# Mutating a nanobody against bacterial CutA

The target is CutA, a bacterial divalent-cation tolerance protein. The nanobody is modelled against a site made of loops and neighbouring stretches of strand and helix, where aromatic and charged side chains lie close together.

Target sequence: MRFTLHAFVMTTQRSSPLLVLTTVAKKSDAASLARRLVSEKLAACVTTLPAAKSCYVWKNKLCSETEFLLVIKTLTRHFPRLEKRLREIHPYECPEILGLPASRVSRTYLAWLRQAID

Starting nanobody: QVQLQESGGGLVQAGGSLRLSCAASGRTSSLASMGWFRQAPGKEREFVAAIILIDDFTKYVDSVKGRFTISRDNSKNTVYLEMNSLKPEDTAVYYCGARLRLWGKPIRAEDYDYWGQGTQVTVSS

The two are predicted to dock like this:
Amino acid sequence: MRFTLHAFVMTTQRSSPLLVLTTVAKKSDAASLARRLVSEKLAACVTTLPAAKSCYVWKNKLCSETEFLLVIKTLTRHFPRLEKRLREIHPYECPEILGLPASRVSRTYLAWLRQAID
Amino acid sequence: QVQLQESGGGLVQAGGSLRLSCAASGRTSSLASMGWFRQAPGKEREFVAAIILIDDFTKYVDSVKGRFTISRDNSKNTVYLEMNSLKPEDTAVYYCGARLRLWGKPIRAEDYDYWGQGTQVTVSS
Repeated sequence: MRFTLHAFVMTTQRSSPLLVLTTVAKKSDAASLARRLVSEKLAACVTTLPAAKSCYVWKNKLCSETEFLLVIKTLTRHFPRLEKRLREIHPYECPEILGLPASRVSRTYLAWLRQAID
Repeated sequence: QVQLQESGGGLVQAGGSLRLSCAASGRTSSLASMGWFRQAPGKEREFVAAIILIDDFTKYVDSVKGRFTISRDNSKNTVYLEMNSLKPEDTAVYYCGARLRLWGKPIRAEDYDYWGQGTQVTVSS
């Protein structure tokens, strides 16, 4: 009973929706990443938001840069392969790769998402 | 606190191969990544390849992917650049660079903390 419930919970979590955030400096890199992740079935959809501002400290200086934010719609089970692929093709040495689980998702959207990256 | 010494450059025919070495000395345990940049006459120093020292993950500029391989030895004090299928446009002074902290934005030469003196690579047709 405990083993069966544990296995069920693990399977459900792996099939749950995950939003992955990453940023790039160039529009062309955002487009390239989006096309590759979708075509390789690592993401069902990638939404790109322009004109993001990133504020941070680097070498004791306050920095601000304009970037493109990619919102990558995928499943939790795809994250290890997605992360590895992003590190390979992302132009940054240490890219932002943040996974955010969706606590709620509409039934029909989840069905589409799972079908799109099967 | 870190000194870098490149070696292995030279003259090679197009299609040939070279192996560059970068020996690091000093407080090398503090380094986060090491890599190679190159500079052709009249051009800015451009990124070629890097290795992230915590997990040996490697990165390459698109123009060298599949032809160049960055690696390091078991002592972790020497980084190599194996250059295969060399082209005349690969001709440049190759610089070994090292950095104390990972950079979460584009890879730029000005963000590296230590540099070697450079080694000339010349690829003739």

All structures and binding effects here come from computation, not from measurement. Residues are numbered sequentially along each chain, not by an antibody scheme, and both chains have a Lys59.

At the start, CDR3 supplies most of the interface, while CDR2 lies against CutA's Arg87 and Glu88. All three CDRs reach target Glu93.

## K105R and I107H

In CDR3, Lys105 rests against target Tyr56 and forms a salt bridge with Glu67, while Ile107 touches Tyr92 and Glu93. With K105R and I107H, the nanobody is predicted to bind less readily, so the starting design stays. The modelled pose is too uncertain to show why.

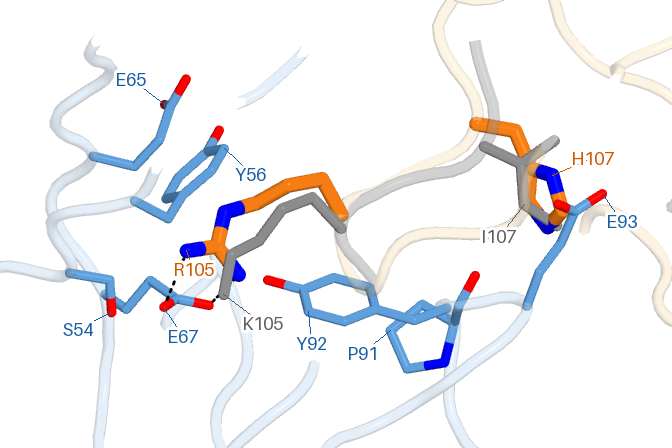
K105R and I107H near target Tyr56, Glu67, Tyr92 and Glu93, with old side chains gray, new ones orange and target residues blue. The close-ups each come from a single predicted structure, whose polar contacts are dashed; only those that persist from model to model count as bonds in the text.

## W103A and G104R

Trp103 lies against target Tyr56 and Trp58 and shares a backbone hydrogen bond with Cys94. Gly104 only grazes Tyr92 and Cys94. Modelling suggests that W103A with G104R gains affinity, and both are carried forward.

Ala103 keeps the Trp58 and Cys94 contacts and adds a backbone hydrogen bond to Glu93. Arg104 meets Tyr56, hydrogen-bonds to Thr23 and forms salt bridges with Glu67 and Glu96. Removing the bulky indole may let the arginine reach this acidic patch, though neither mutation is tested alone.

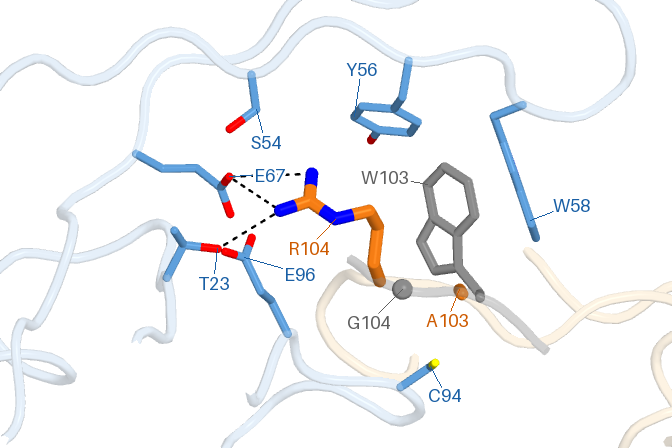
W103A and G104R with target Thr23, Tyr56, Trp58, Glu67 and Glu96.

## K105H

Lys105 now only brushes target Trp58 and the Pro91 to Glu93 stretch. Against the best design so far, K105H likely ties and is not kept. His105 gains Trp58 packing and a backbone bond with Glu93, but the nanobody's Lys59 loses its Glu93 contact, so the changes may cancel.

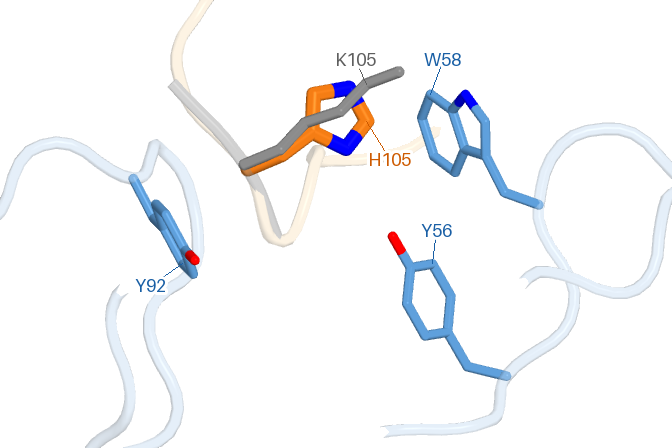
K105H beside target Tyr56, Trp58 and Tyr92.

## Y112W

Tyr112, late in CDR3, makes only marginal contact with target Glu93 here. With Y112W, the nanobody is expected to bind as before, so tyrosine stays. Tryptophan also just skims Glu93, and its larger ring apparently finds nothing more to cover.

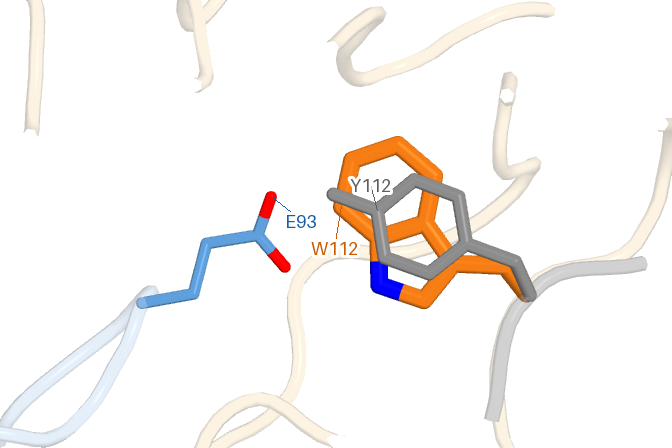
Y112W beside target Glu93.

## P106R and D111S

Pro106 sits against target Tyr92, and Asp111 lightly touches target Lys59. P106R with D111S raises predicted affinity, and the pair is kept.

Arg106 forms a salt bridge with Asp29. Ser111 contacts Trp58 and makes a backbone hydrogen bond to target Lys59. Nearby, the nanobody's Leu102 gains a backbone bond to Trp58, and its Lys105 engages Glu65 and Glu93. The benefit may come from the whole loop settling differently, and neither mutation can be credited alone.

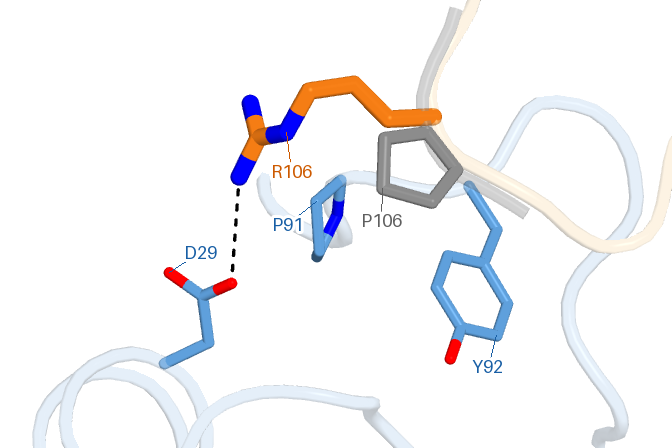
P106R with target Asp29, Pro91 and Tyr92.

## R104V and D113N

Arg104 engages target Thr23, Tyr56, Glu67 and Glu96, while Asp113 pairs with target Lys59. R104V with D113N likely loses to the best design so far and is dropped. Val104 retains only Tyr56, and Asn113 has no stable partner. Removing salt bridges at both positions is a plausible cause.

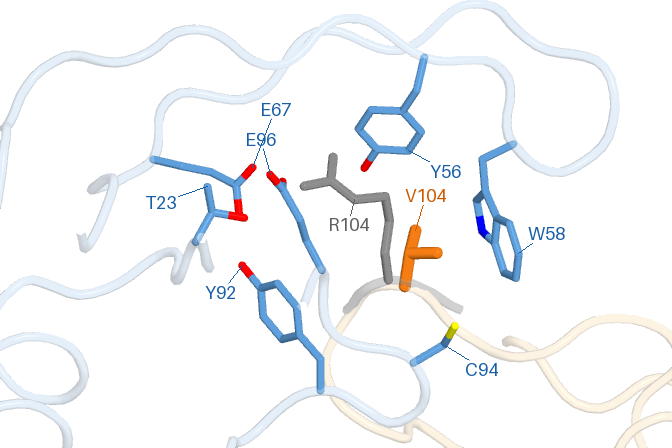
R104V among target Thr23, Tyr56, Glu67 and Glu96.

## R99N

Arg99, near the start of CDR3, forms a salt bridge with target Glu93. With R99N, the nanobody is predicted to bind far more readily, making this the best design so far.

Asn99 hydrogen-bonds to both Glu93 and Lys59 of CutA. The nanobody's Arg101 also settles against target Trp58 and Lys59, with a backbone bond to Trp58. A short, neutral amide probably fits between opposite charges better than arginine, which attracts one but repels the other.

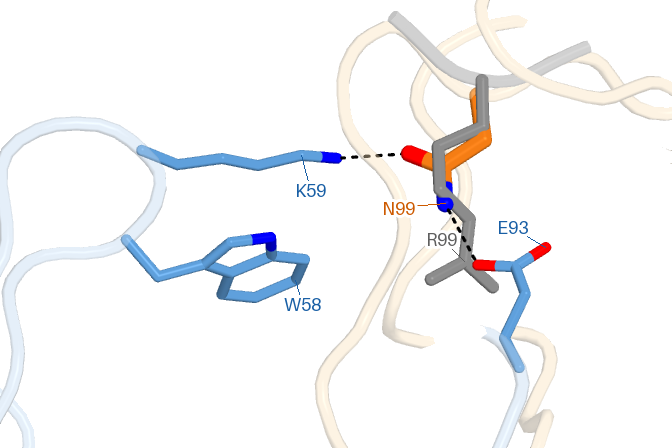
R99N with target Trp58, Lys59 and Glu93.

## K59R and K105S

The nanobody's Lys59, in CDR2, hydrogen-bonds to the backbone of target Arg87, His90 and Tyr92. Lys105 touches Trp58 and shares a backbone bond with Glu93. Modelling suggests a large loss of affinity for K59R with K105S, and neither is kept.

Arg59 reaches the same partners, while Ser105 keeps the backbone bond but loses Trp58. Hydrogen bonds from the nanobody's Asn99, Arg101 and Tyr112 also vanish, suggesting a wider disturbance that either mutation could cause.

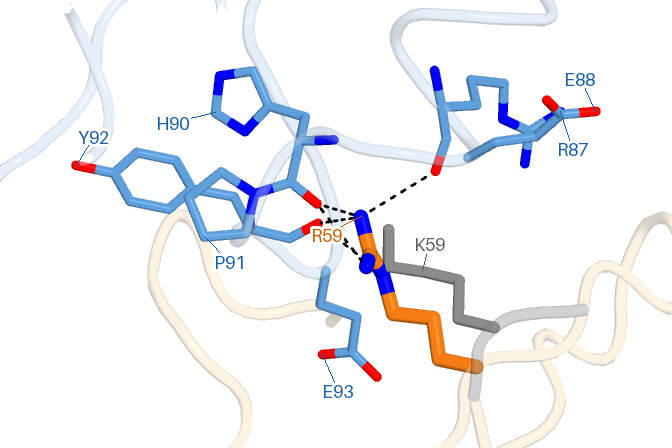
K59R facing target Arg87, His90 and Tyr92.

## A103F and R106P

Ala103 touches target Trp58 and makes backbone bonds to Glu93 and Cys94. Arg106 pairs with Asp29 but sits near the like-charged Lys26. The variant with A103F and R106P is predicted to bind less well than the best design so far and is set aside.

Phe103 preserves alanine's contacts, and Pro106 returns to Tyr92. However, Asn99 and Arg101 lose their hydrogen bonds to CutA, perhaps because the added bulk or rigidity shifts the loop.

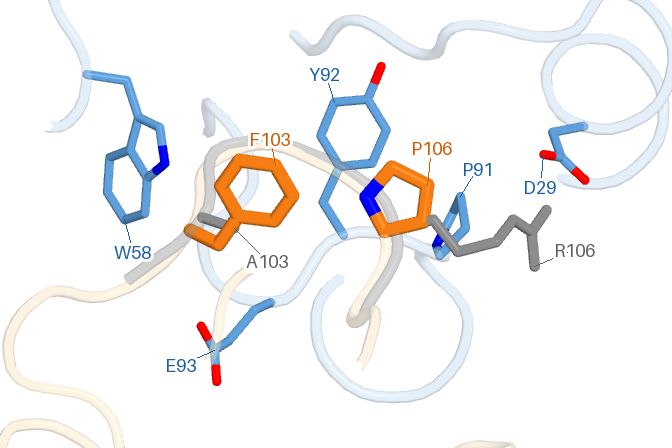
A103F and R106P with target Asp29, Trp58, Tyr92 and Glu93.

## L100K and R104S

Leu100 grazes target Lys59, and Arg104 occupies the patch around Glu67 and Glu96. Carrying L100K and R104S, the nanobody is predicted to bind far less readily, so both are discarded.

Lys100 makes no lasting contact, and Ser104 bonds only to the Cys94 backbone. Losing arginine's salt bridges probably hurts, and a new positive charge near target Lys59 may add to the cost.

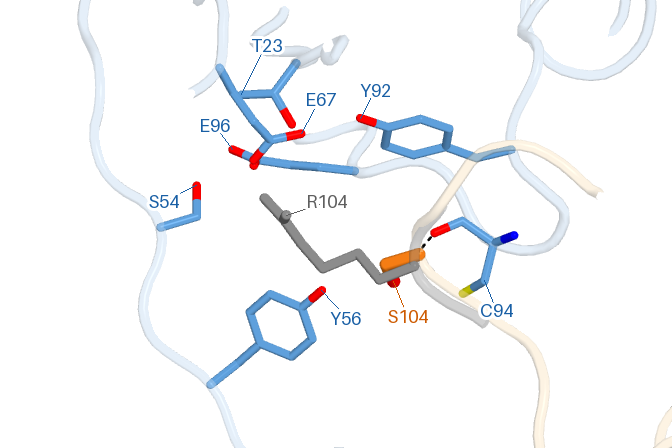
R104S with target Thr23, Glu67, Cys94 and Glu96.

## R104P and K105H

Arg104 bridges the same target glutamates, while Lys105 contacts Trp58 and the Glu93 backbone. Modelled affinity falls with R104P and K105H, and the pair is dropped. Pro104 lies against Tyr56 and Trp58, and His105 keeps only Trp58. Nonpolar contact with these rings seems a poor substitute for arginine's charge pairing.

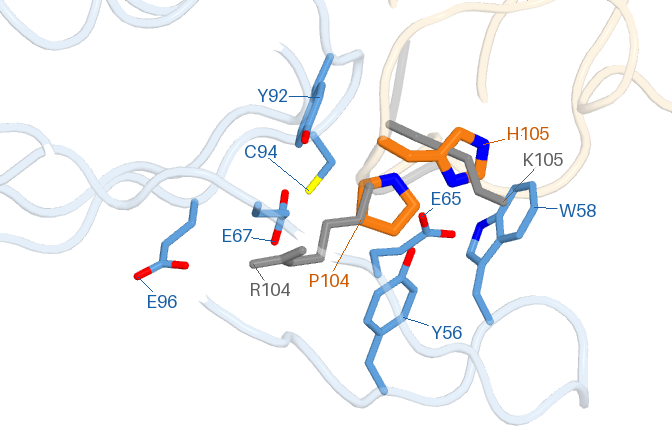
R104P and K105H near target Tyr56, Trp58, Glu67 and Glu96.

## S111F

Ser111 touches target Trp58 and makes a backbone bond to target Lys59. S111F likely ties with the best design so far, so serine stays. Phenylalanine keeps both interactions, which suggests that side-chain size matters little here.

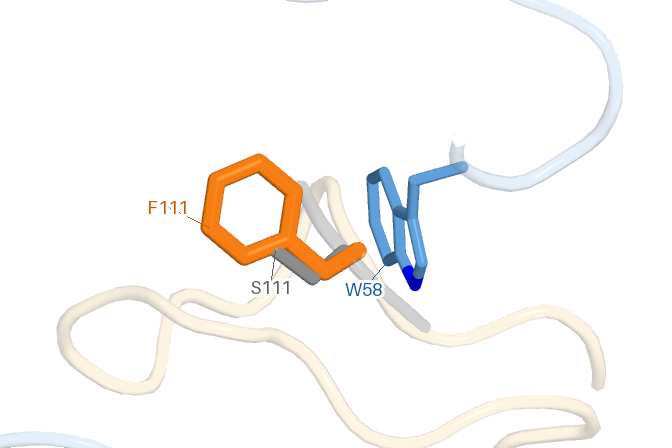
S111F beside target Trp58.

## D113S

Asp113 forms a salt bridge with target Lys59. With D113S, the nanobody is expected to bind less readily, so aspartate stays.

Ser113 still hydrogen-bonds to that lysine, but the charge pairing is gone, along with the hydrogen bonds from the nanobody's Asn99 and Arg101. The carboxylate may hold the lysine where the rest of CDR3 can engage it.

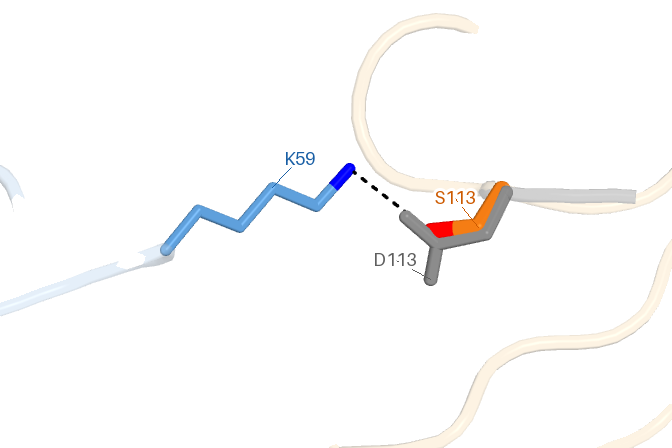
D113S beside target Lys59.

## R101W and K105H

Arg101 lies against target Trp58 and Lys59, with a backbone bond to Trp58. Lys105 contacts Trp58 and Glu93. Modelling suggests that R101W with K105H loses affinity, and neither is kept.

His105 preserves lysine's contacts. Trp101 keeps the packing but loses the backbone bond, and Asn99 lets go of target Glu93. Since K105H alone ties in an earlier background, R101W is the likelier cause.

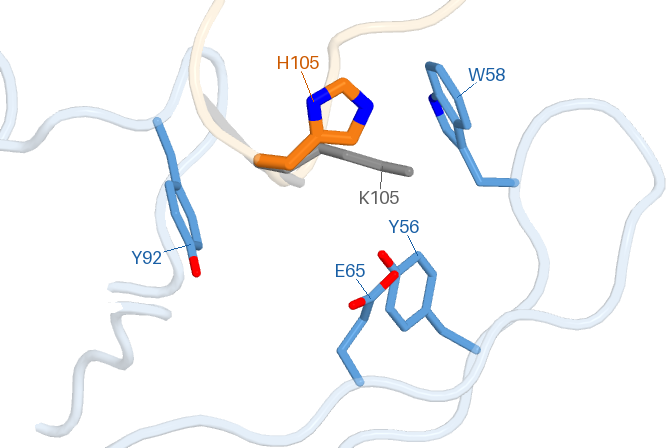
K105H with target Tyr56, Trp58, Glu65 and Tyr92.

## L100W and I107Y

Leu100 just reaches target Lys59, and Ile107 rests on Glu93. Against the best design so far, L100W with I107Y likely loses and is dropped.

Trp100 now leans on target Lys59, and Tyr107 covers Tyr92 as well as Glu93. The nanobody's own Lys59, however, loses its bond to the Tyr92 backbone. The extra packing may not repay that disruption.

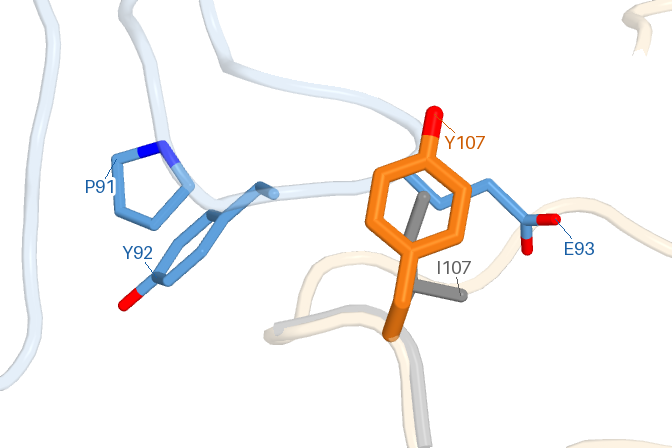
I107Y with target Pro91, Tyr92 and Glu93.

## R106T

Arg106 pairs with target Asp29 while lying close to Lys26. With R106T, predicted binding is about the same, and arginine stays. Thr106 only skims Pro91 and Tyr92, but neighbouring Ile107 gains a backbone bond with Pro91. That bond and relief from Lys26 repulsion may offset the lost salt bridge.

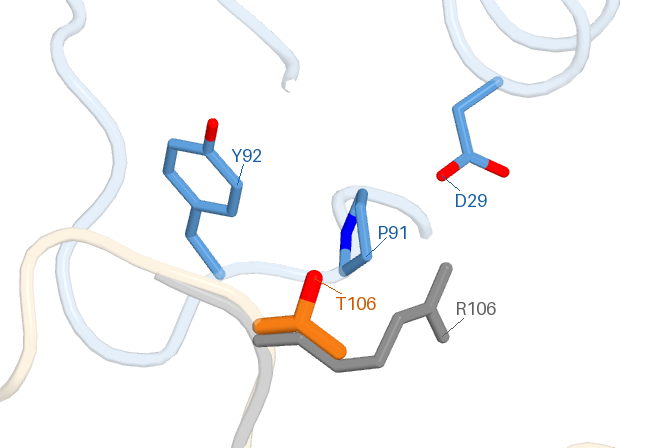
R106T with target Asp29, Pro91 and Tyr92.

## F57M and L102I

Phe57 in CDR2 covers target Arg87 and Glu88. Leu102 touches Glu93 and Cys94 and makes a backbone bond to Trp58. Modelled affinity drops sharply with F57M and L102I, so both are discarded.

Both new residues keep the same partners, although Arg101 slips off target Lys59. These contacts do not explain so large a loss.

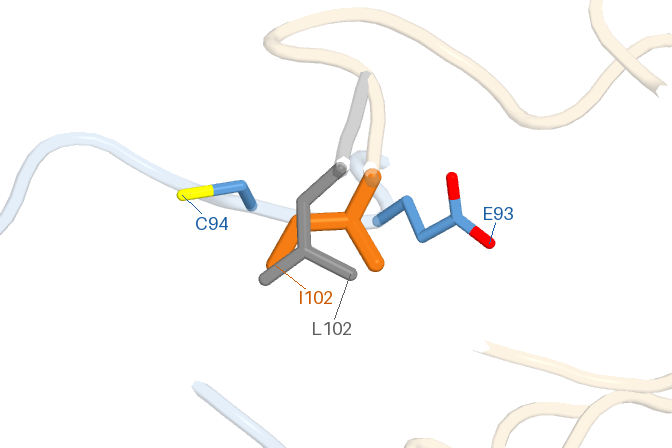
L102I beside target Glu93 and Cys94.

## D55S and L102I

Asp55 in CDR2 forms a salt bridge with target Arg87, and Leu102 contacts Trp58, Glu93 and Cys94. D55S with L102I likely loses by a wide margin and is not kept.

Ser55 has no stable partner. Ile102 keeps leucine's contacts, but the bonds from Asn99 to Glu93 and from Arg101 to Trp58 disappear. Both L102I variants fare very poorly, so branching next to the backbone may strain the loop, though the lost salt bridge could also matter here.

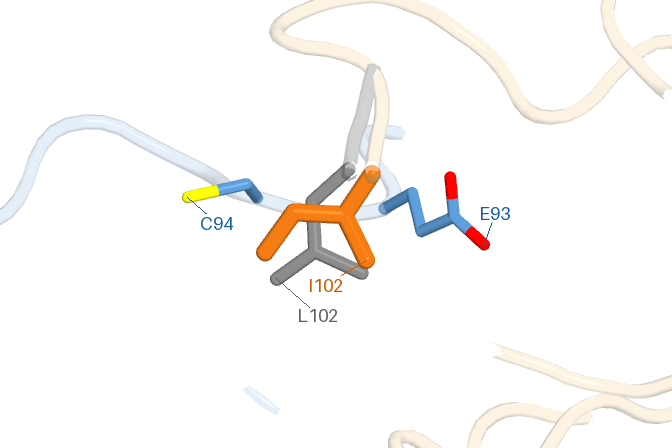
L102I with target Glu93 and Cys94.

## The best design and what CutA wants

The best design overall carries R99N, W103A, G104R, P106R and D111S. It is predicted to bind far better than the start, with a confidently modelled interface.

Final sequence: QVQLQESGGGLVQAGGSLRLSCAASGRTSSLASMGWFRQAPGKEREFVAAIILIDDFTKYVDSVKGRFTISRDNSKNTVYLEMNSLKPEDTAVYYCGANLRLARKRIRAESYDYWGQGTQVTVSS

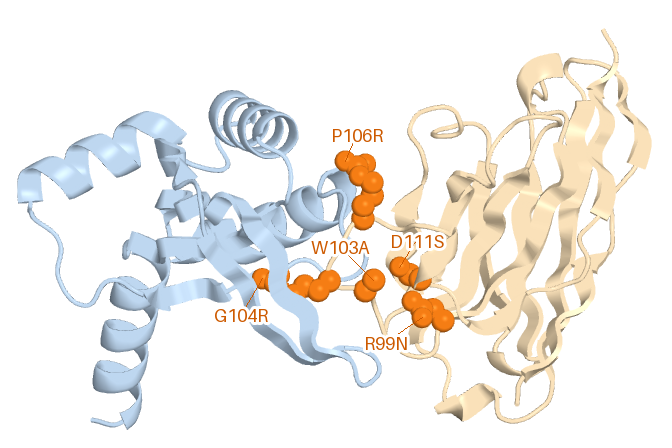
The whole final complex, with CutA pale blue, the nanobody pale orange and the mutated side chains as orange spheres.

The predictions favor a CDR3 whose backbone hydrogen-bonds to target Trp58, Glu93 and Cys94, with side chains matched to the local charges. On the nanobody, that means a short neutral amide at 99, arginine at 104 for target Glu67 and Glu96, and an acid at 113 for target Lys59. Single mutations support the choices at 99 and 113, while the case for Arg104 and a small residue at 103 rests on paired changes.

They also favor keeping the nanobody's Asp55, Phe57 and Lys59 around target Arg87, along with Leu102, although none is tested alone. Positions 106, 111 and 112 look more tolerant, as does histidine alone at 105.

The changes to avoid are removing the charge at 104 or 113, putting isoleucine at 102, and adding aromatic bulk at 100, 101, 103 or 107. Many variants with weaker predicted binding lose the hydrogen bonds of Asn99 or Arg101, so check those even when the mutation lies elsewhere.